# Shaping a nanobody against a Thalassospira TenI domain protein

A tryptophan stands out from a helix of the target, a thiamine phosphate synthase/TenI domain-containing protein from Thalassospira. Together with nearby leucines and loops, it forms the site for the nanobody studied here. All structures are computed, and whether a change raises or lowers binding is a prediction that no experiment has checked.

Target sequence: MEPKLAKLAWQLNLRNAPNHRLSPVMVMSDDKRLPDPAPALQKLPLGSSLVFRHYHAPDRDKQALALRRLCHKLGHLFFVAADMTLALRLKADGLHMPGYTRKTGKTLLECAKKHHLLVSAAIHDMAQLRHMIAMQNRIDAAIISPVFATQSHPGAPHLSAKDFGRMAQLAARNQIGVYAMGGIDFAHLQRLDQKPICGIAGIGFAT

Starting nanobody: EVQLVESGGGLVQAGGSLRLSCVASGIILSILILAWYRQPPGNERDWVATIALDLTKYADSVKGRFTVSRDNAKNTLYLQMNSLEPEDTATYYCWDRRRNIWGQGTLVTVSS

The two are predicted to dock like this:
Amino acid sequence: MEPKLAKLAWQLNLRNAPNHRLSPVMVMSDDKRLPDPAPALQKLPLGSSLVFRHYHAPDRDKQALALRRLCHKLGHLFFVAADMTLALRLKADGLHMPGYTRKTGKTLLECAKKHHLLVSAAIHDMAQLRHMIAMQNRIDAAIISPVFATQSHPGAPHLSAKDFGRMAQLAARNQIGVYAMGGIDFAHLQRLDQKPICGIAGIGFAT
Amino acid sequence: EVQLVESGGGLVQAGGSLRLSCVASGIILSILILAWYRQPPGNERDWVATIALDLTKYADSVKGRFTVSRDNAKNTLYLQMNSLEPEDTATYYCWDRRRNIWGQGTLVTVSS
Repeated sequence: MEPKLAKLAWQLNLRNAPNHRLSPVMVMSDDKRLPDPAPALQKLPLGSSLVFRHYHAPDRDKQALALRRLCHKLGHLFFVAADMTLALRLKADGLHMPGYTRKTGKTLLECAKKHHLLVSAAIHDMAQLRHMIAMQNRIDAAIISPVFATQSHPGAPHLSAKDFGRMAQLAARNQIGVYAMGGIDFAHLQRLDQKPICGIAGIGFAT
Repeated sequence: EVQLVESGGGLVQAGGSLRLSCVASGIILSILILAWYRQPPGNERDWVATIALDLTKYADSVKGRFTVSRDNAKNTLYLQMNSLEPEDTATYYCWDRRRNIWGQGTLVTVSS
């Protein structure tokens, strides 16, 4: 990761979330683009997190344990996507709620908060954000995507700056940390500097 | 195993100064994200300041009076507290933000 990007992410984090455990950088694992995040974790800047999303590996739980141990050794936070049982067994720092868990999300969020896990959720539009805000339990972080065009989906729609800004302000008013994901680099993050962002998320930071 | 040990607390008159120390062991200080918190008697812990990389952020109530610094050679984080007020009376804690590890605390009492 470029040092200027990491520093700007930290500046936003300290401005907007100075008293919270939320990291300024979240790396999302991916079966194809980041199948083994372990070498990348050693190169990540101070104050990073890994969201483990490997759903199909035959040794998935063994890999997750090794990654959690490496994250904690390096001072990174470790989140597990969707799988509450695994998150608890591994003593993860948090649970990530991808979009496909929306129907079971109330139960996951209740359990995660009972066990003092940080909770992040994938958010793609205002309706999804309002749904999460209306829940009895508060998520800790909204990972809002896509904010900019990405190389993985050229020409696909992304949020306007105004729509992202409105979502970020609403989330922040409800004490939800805001992560920008999708096409984030230093120049793009500078364009978001005035928004209440506590961090950035992506896969490409690890490459 | 990471451990944090605070020291330097004591009794001080209003308007005075005090420097708190947080010594880290089991890890090199330069890779820690550290914060100071304080807990006034009978109250919840309040955030005071955070240091990450070369960046610092202060609570409004201490801005201009308190300064956070590091001494990497001594593996120590400092909180320099100036112009102390009776409202600054609290147990002061050092916190490793990423690992959620707290020190035992050091008591500061500011008399009027």

Residues are numbered sequentially along each chain, not by an antibody scheme. Each mutant is made from and compared with the template, the best design so far.

In the starting model, the binder's CDR1 and CDR2 cover the target's Trp10, Leu14 and Leu46. CDR3 meets the target loop running from Ala17 to Leu22 and also reaches Gly47 and Gly75.

## R98L

R98L, in CDR3, is predicted to boost binding. The arginine lies against the target's Leu46, Gly47 and Gly75 and hydrogen bonds to the Gly75 backbone. Leucine instead touches Gly47 and Leu77, while its main chain keeps a hydrogen bond to target Arg21. Elsewhere, binder Ala52 gains contact with target Leu14. Removing a positive charge near Arg21 may outweigh the lost bond. This mutant becomes the template.

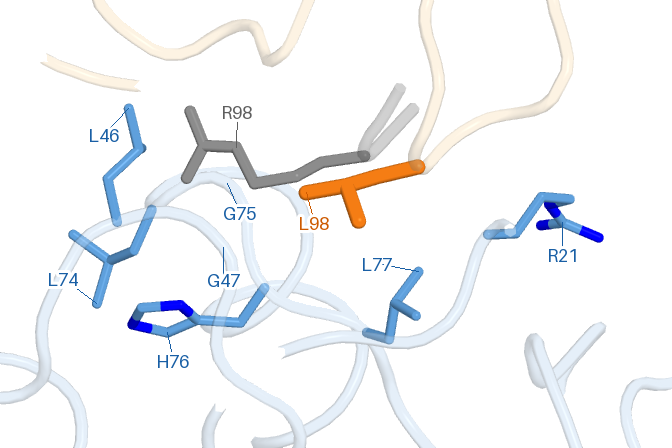
R98L with the old side chain in gray, the new one in orange, and target residues including Arg21, Gly47, Gly75 and Leu77 in blue. Throughout, dashed lines are the polar contacts of just the one model drawn; some don't hold up in repeat predictions, and the text doesn't count them.

## T50Y

Predicted affinity is lower with T50Y in CDR2. Threonine rests on target Leu14. Tyrosine does too, and it also touches target Pro18 and hydrogen bonds to its backbone. However, binder Trp47 loses Pro18 and binder Ala52 loses Leu14, suggesting that the ring makes its contacts by crowding out its neighbors. Thr50 stays.

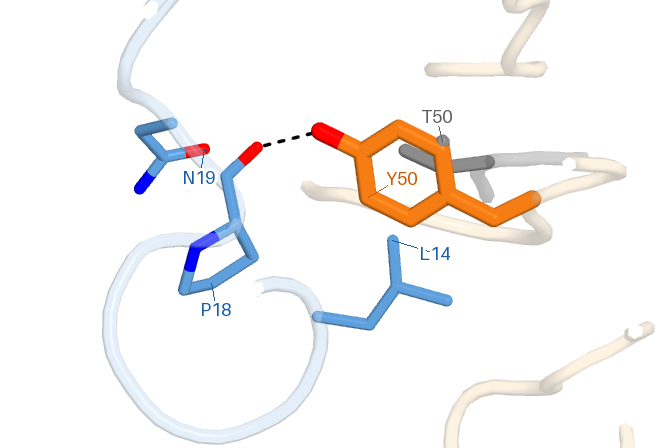
T50Y beside the target's Leu14, Pro18 and Asn19.

## L55N

The CDR2 change L55N is predicted to be harmful. Leucine spans Trp10, Gln11 and Leu14 on the target helix, whereas asparagine reaches only Leu14. A polar amide is probably a poor cover for this largely hydrophobic face, and the template keeps its leucine.

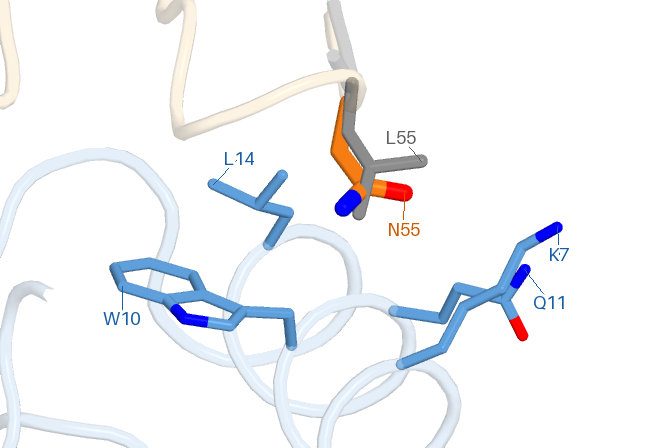
L55N with target residues Lys7, Trp10, Gln11 and Leu14.

## I33Y

In CDR1, I33Y is predicted to diminish binding. Isoleucine sits against the target's Trp10 and Leu46. Tyrosine retains both, adds Gly47 and hydrogen bonds to the Leu46 backbone. The surroundings shift: binder Ile31 and Leu53 leave Leu46 as binder Leu32 moves onto it, and other contacts are traded farther away. The ring may be too bulky to fit without disturbing the packing. The change is dropped.

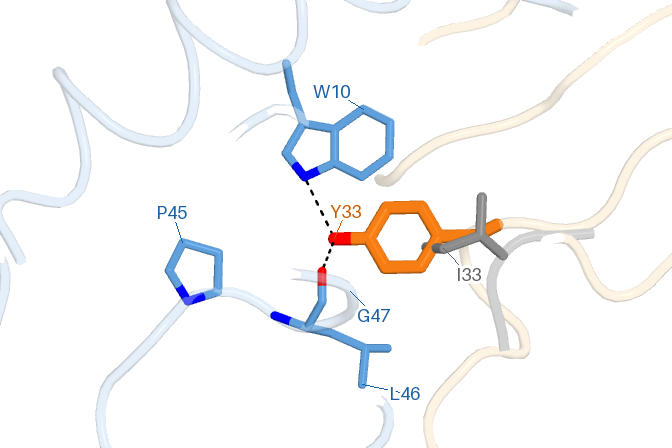
I33Y near the target's Trp10, Leu46 and Gly47.

## L53I

L53I, in CDR2, is predicted to be harmless but brings no gain. Both isomers contact the target's Trp10 and Leu46, so the position of the branch seems to matter little. The template is unchanged.

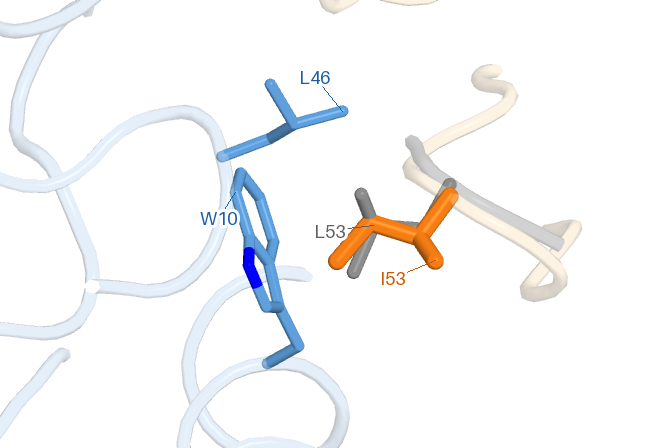
L53I with the target's Trp10 and Leu46.

## L53V

With L53V, predicted affinity stays about the same. Valine is a carbon shorter than leucine yet still reaches target Trp10 and Leu46, which suggests that a smaller hydrophobic group suffices. Leu53 is retained.

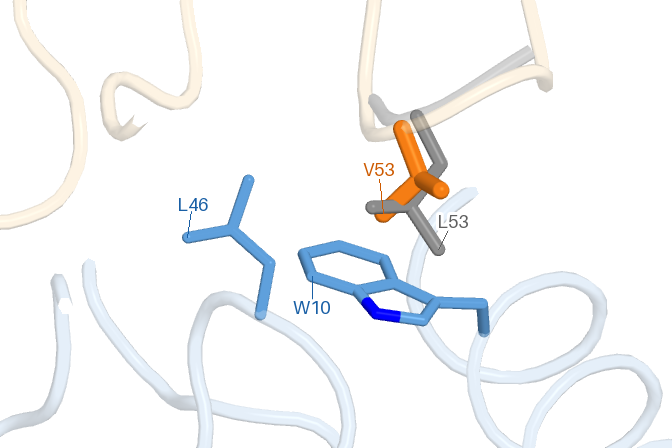
L53V next to target residues Trp10 and Leu46.

## L55Y

The predicted effect of L55Y is negative. Like leucine, tyrosine touches the target's Trp10 and Leu14, but it exchanges Gln11 for Lys7. A long, flat ring may follow the helix surface less closely than a compact aliphatic side chain. Leu55 remains.

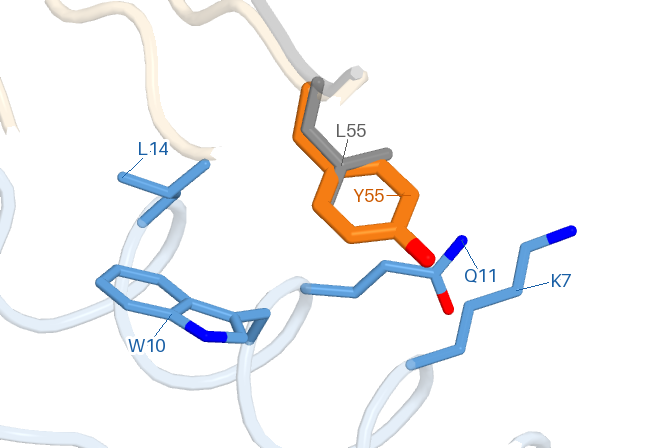
L55Y alongside the target's Lys7, Trp10, Gln11 and Leu14.

## R97L

R97L, in CDR3, is predicted to diminish binding sharply. Arginine hydrogen bonds to target Asn13 and to the backbone of Ala17 and His20, and it also leans on His20. The leucine mutant cannot be placed reliably on the target, so its contacts are unknown. A guanidinium group can donate hydrogen bonds in several directions and a leucine side chain cannot donate any, so the change probably removes an anchor. The template keeps Arg97.

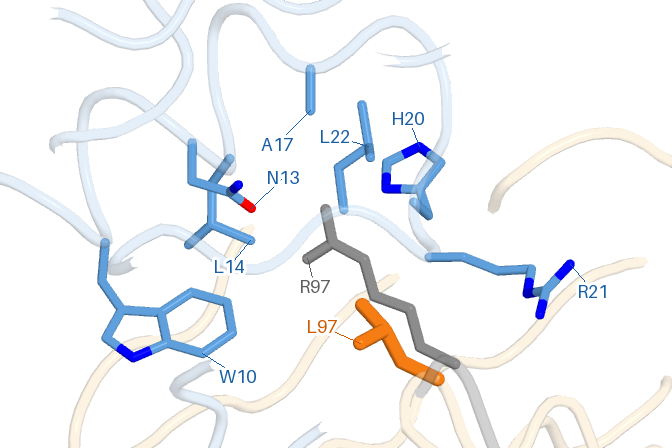
R97L among target residues including Asn13, Ala17, His20 and Leu22.

## L53M

The predicted effect of L53M is neutral. Methionine keeps leucine's contact with target Trp10 but gives up Leu46, while the main chain of binder Arg97 gains a hydrogen bond to target Arg21. Position 53 again appears tolerant of different hydrophobic shapes. The change is not carried forward.

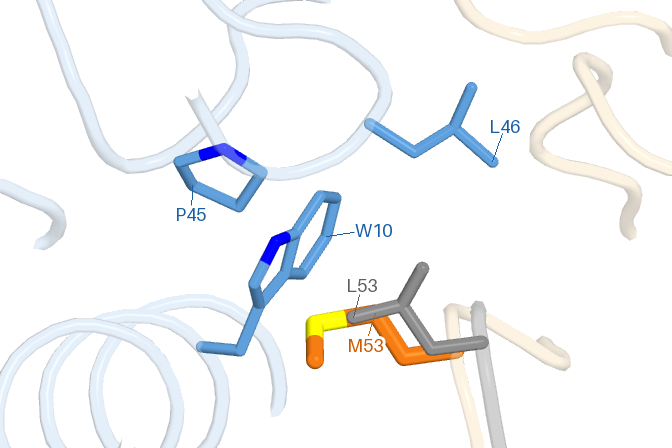
L53M with the target's Trp10, Pro45 and Leu46.

## N100E

N100E, in CDR3, leaves predicted affinity essentially unchanged. Asparagine and glutamate both rest against target Arg21. Opposite charges might be expected to pair, but no salt bridge appears in the model. Asn100 stays.

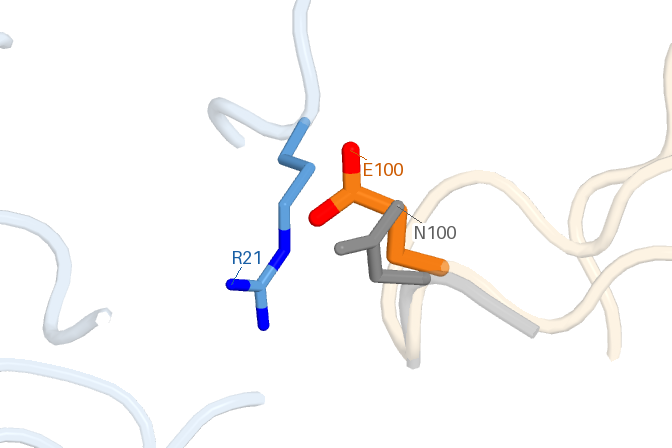
N100E beside target Arg21.

## I31L

The CDR1 change I31L is predicted to be helpful. Isoleucine contacts target Leu46, which leucine only grazes, so local packing does not explain the result. New hydrogen bonds appear farther away: from binder Tyr37 to the target's Asn19 backbone, from binder Arg97 to the Pro18 backbone, and between Arg97's main chain and target Arg21. Binder Leu98 meanwhile loses target Leu77. The nanobody may be settling more closely against the Ala17 to Leu22 loop. The template now carries I31L/R98L.

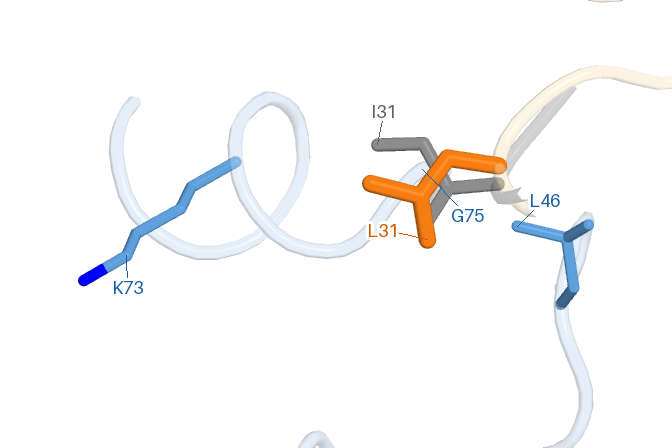
I31L with target residues Leu46, Lys73 and Gly75.

## L55Y on the I31L/R98L template

On this template, L55Y is again predicted to be harmful. Leucine covers the target's Trp10, Gln11 and Leu14, and this time tyrosine picks up Lys7 at the expense of Trp10. In both settings the ring surrenders part of leucine's footprint, which points to a mismatch in shape. Leu55 is kept.

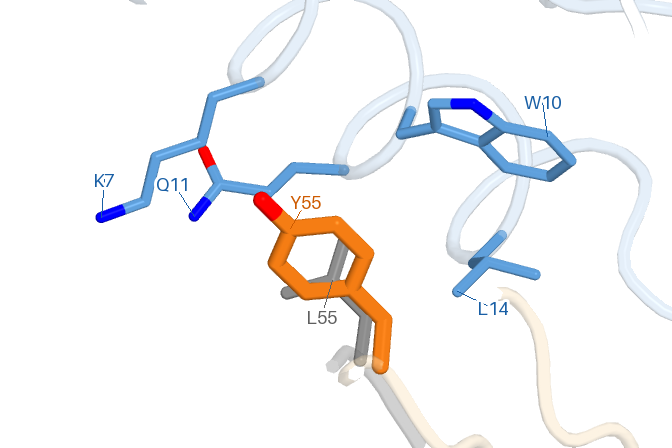
L55Y in the I31L/R98L template, with the target's Lys7, Trp10, Gln11 and Leu14.

## I33Y on the I31L/R98L template

Predicted affinity is much lower when I33Y is made here. Tyrosine keeps isoleucine's contacts with target Trp10 and Leu46, adds Gly47, and hydrogen bonds to Trp10 and to the backbone of Leu46 and Gly47. Binder Leu98 also regains target Leu77. Yet the binder's Tyr37, Thr50 and Arg97 lose hydrogen bonds to the target's Asn19, Pro18 and Arg21, respectively. The ring may lever the nanobody away from that loop, a reason to judge a change across the whole interface. Ile33 stays.

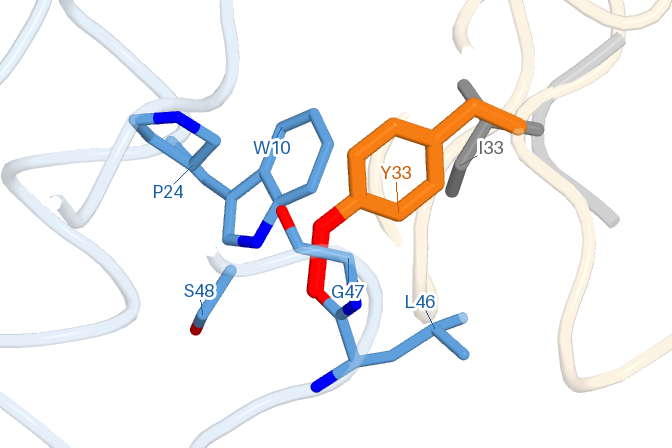
I33Y in the I31L/R98L template, with target residues including Trp10, Leu46 and Gly47.

## W95T

W95T, in CDR3, has a negative predicted effect. Tryptophan lies across the target's Asn19, His20 and Arg21, while threonine makes no lasting contact. The binder's framework also lets go, with Tyr37 losing its bond to Asn19 and Trp47 leaving Pro18 and Asn19. Gains elsewhere, including a hydrogen bond from binder Arg99 to the target's His72 backbone, apparently do not compensate. The broad indole probably supports this side of the interface, and it is retained.

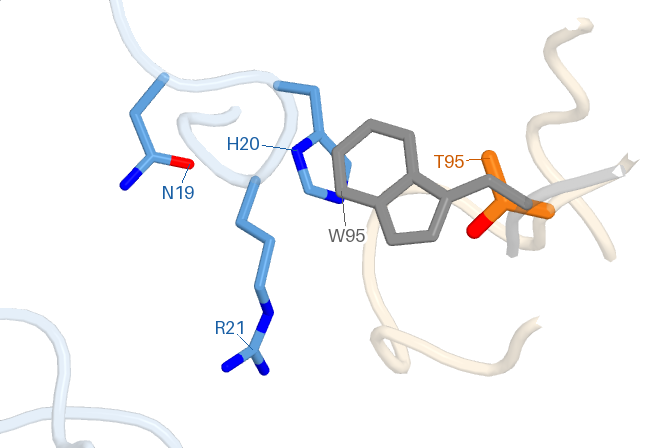
W95T near the target's Asn19, His20 and Arg21.

## L98Q

L98Q is predicted to boost binding. In the template, leucine touches the target's Gly47 and Gly75. Glutamine trades that packing for a hydrogen bond to the Gly75 backbone and preserves the main-chain bond to target Arg21. The original arginine also bonds to Gly75, so glutamine's advantage may lie in doing so without the extra length and positive charge. The change is kept.

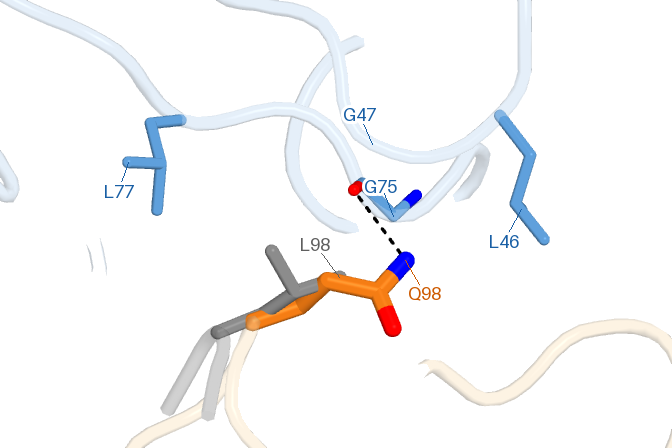
L98Q with target residues Leu46, Gly47, Gly75 and Leu77.

## The resulting design

The best design is I31L/R98Q relative to the starting nanobody. Its predicted affinity is much higher than at the start, and its interface is modelled with confidence.

Final sequence: EVQLVESGGGLVQAGGSLRLSCVASGIILSLLILAWYRQPPGNERDWVATIALDLTKYADSVKGRFTVSRDNAKNTLYLQMNSLEPEDTATYYCWDRQRNIWGQGTLVTVSS

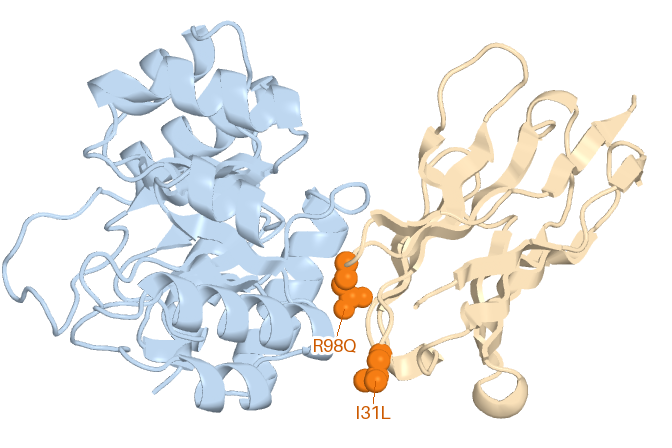
The whole final complex, with the target in pale blue, the binder in pale orange and the I31L/R98Q side chains as orange spheres.

## What this target wants from a binder

Over the target's Trp10, Leu14 and Leu46, the predictions favor medium-sized aliphatic side chains, particularly the binder's Ile33 and Leu55. Position 53 accepts leucine, isoleucine, valine or methionine about equally. Leucine is preferred to isoleucine at 31, perhaps indirectly. Binder Asp54 forms a salt bridge with target Lys7, though no mutant tests its value.

Along the target's loops, the predictions favor hydrogen bonds to the backbone. The binder's Arg97 appears to anchor the Ala17 to Leu22 stretch, with support from the large Trp95 ring and the framework's Tyr37 and Trp47. At 98, a neutral donor that reaches target Gly75 fares best of those tried.

The changes to avoid, by these predictions, are tyrosine at 33, 50 or 55, a small polar residue at 55 or 95, and loss of the arginine at 97. Extra contacts from a larger side chain seem to be worth little when they unsettle the rest of the interface.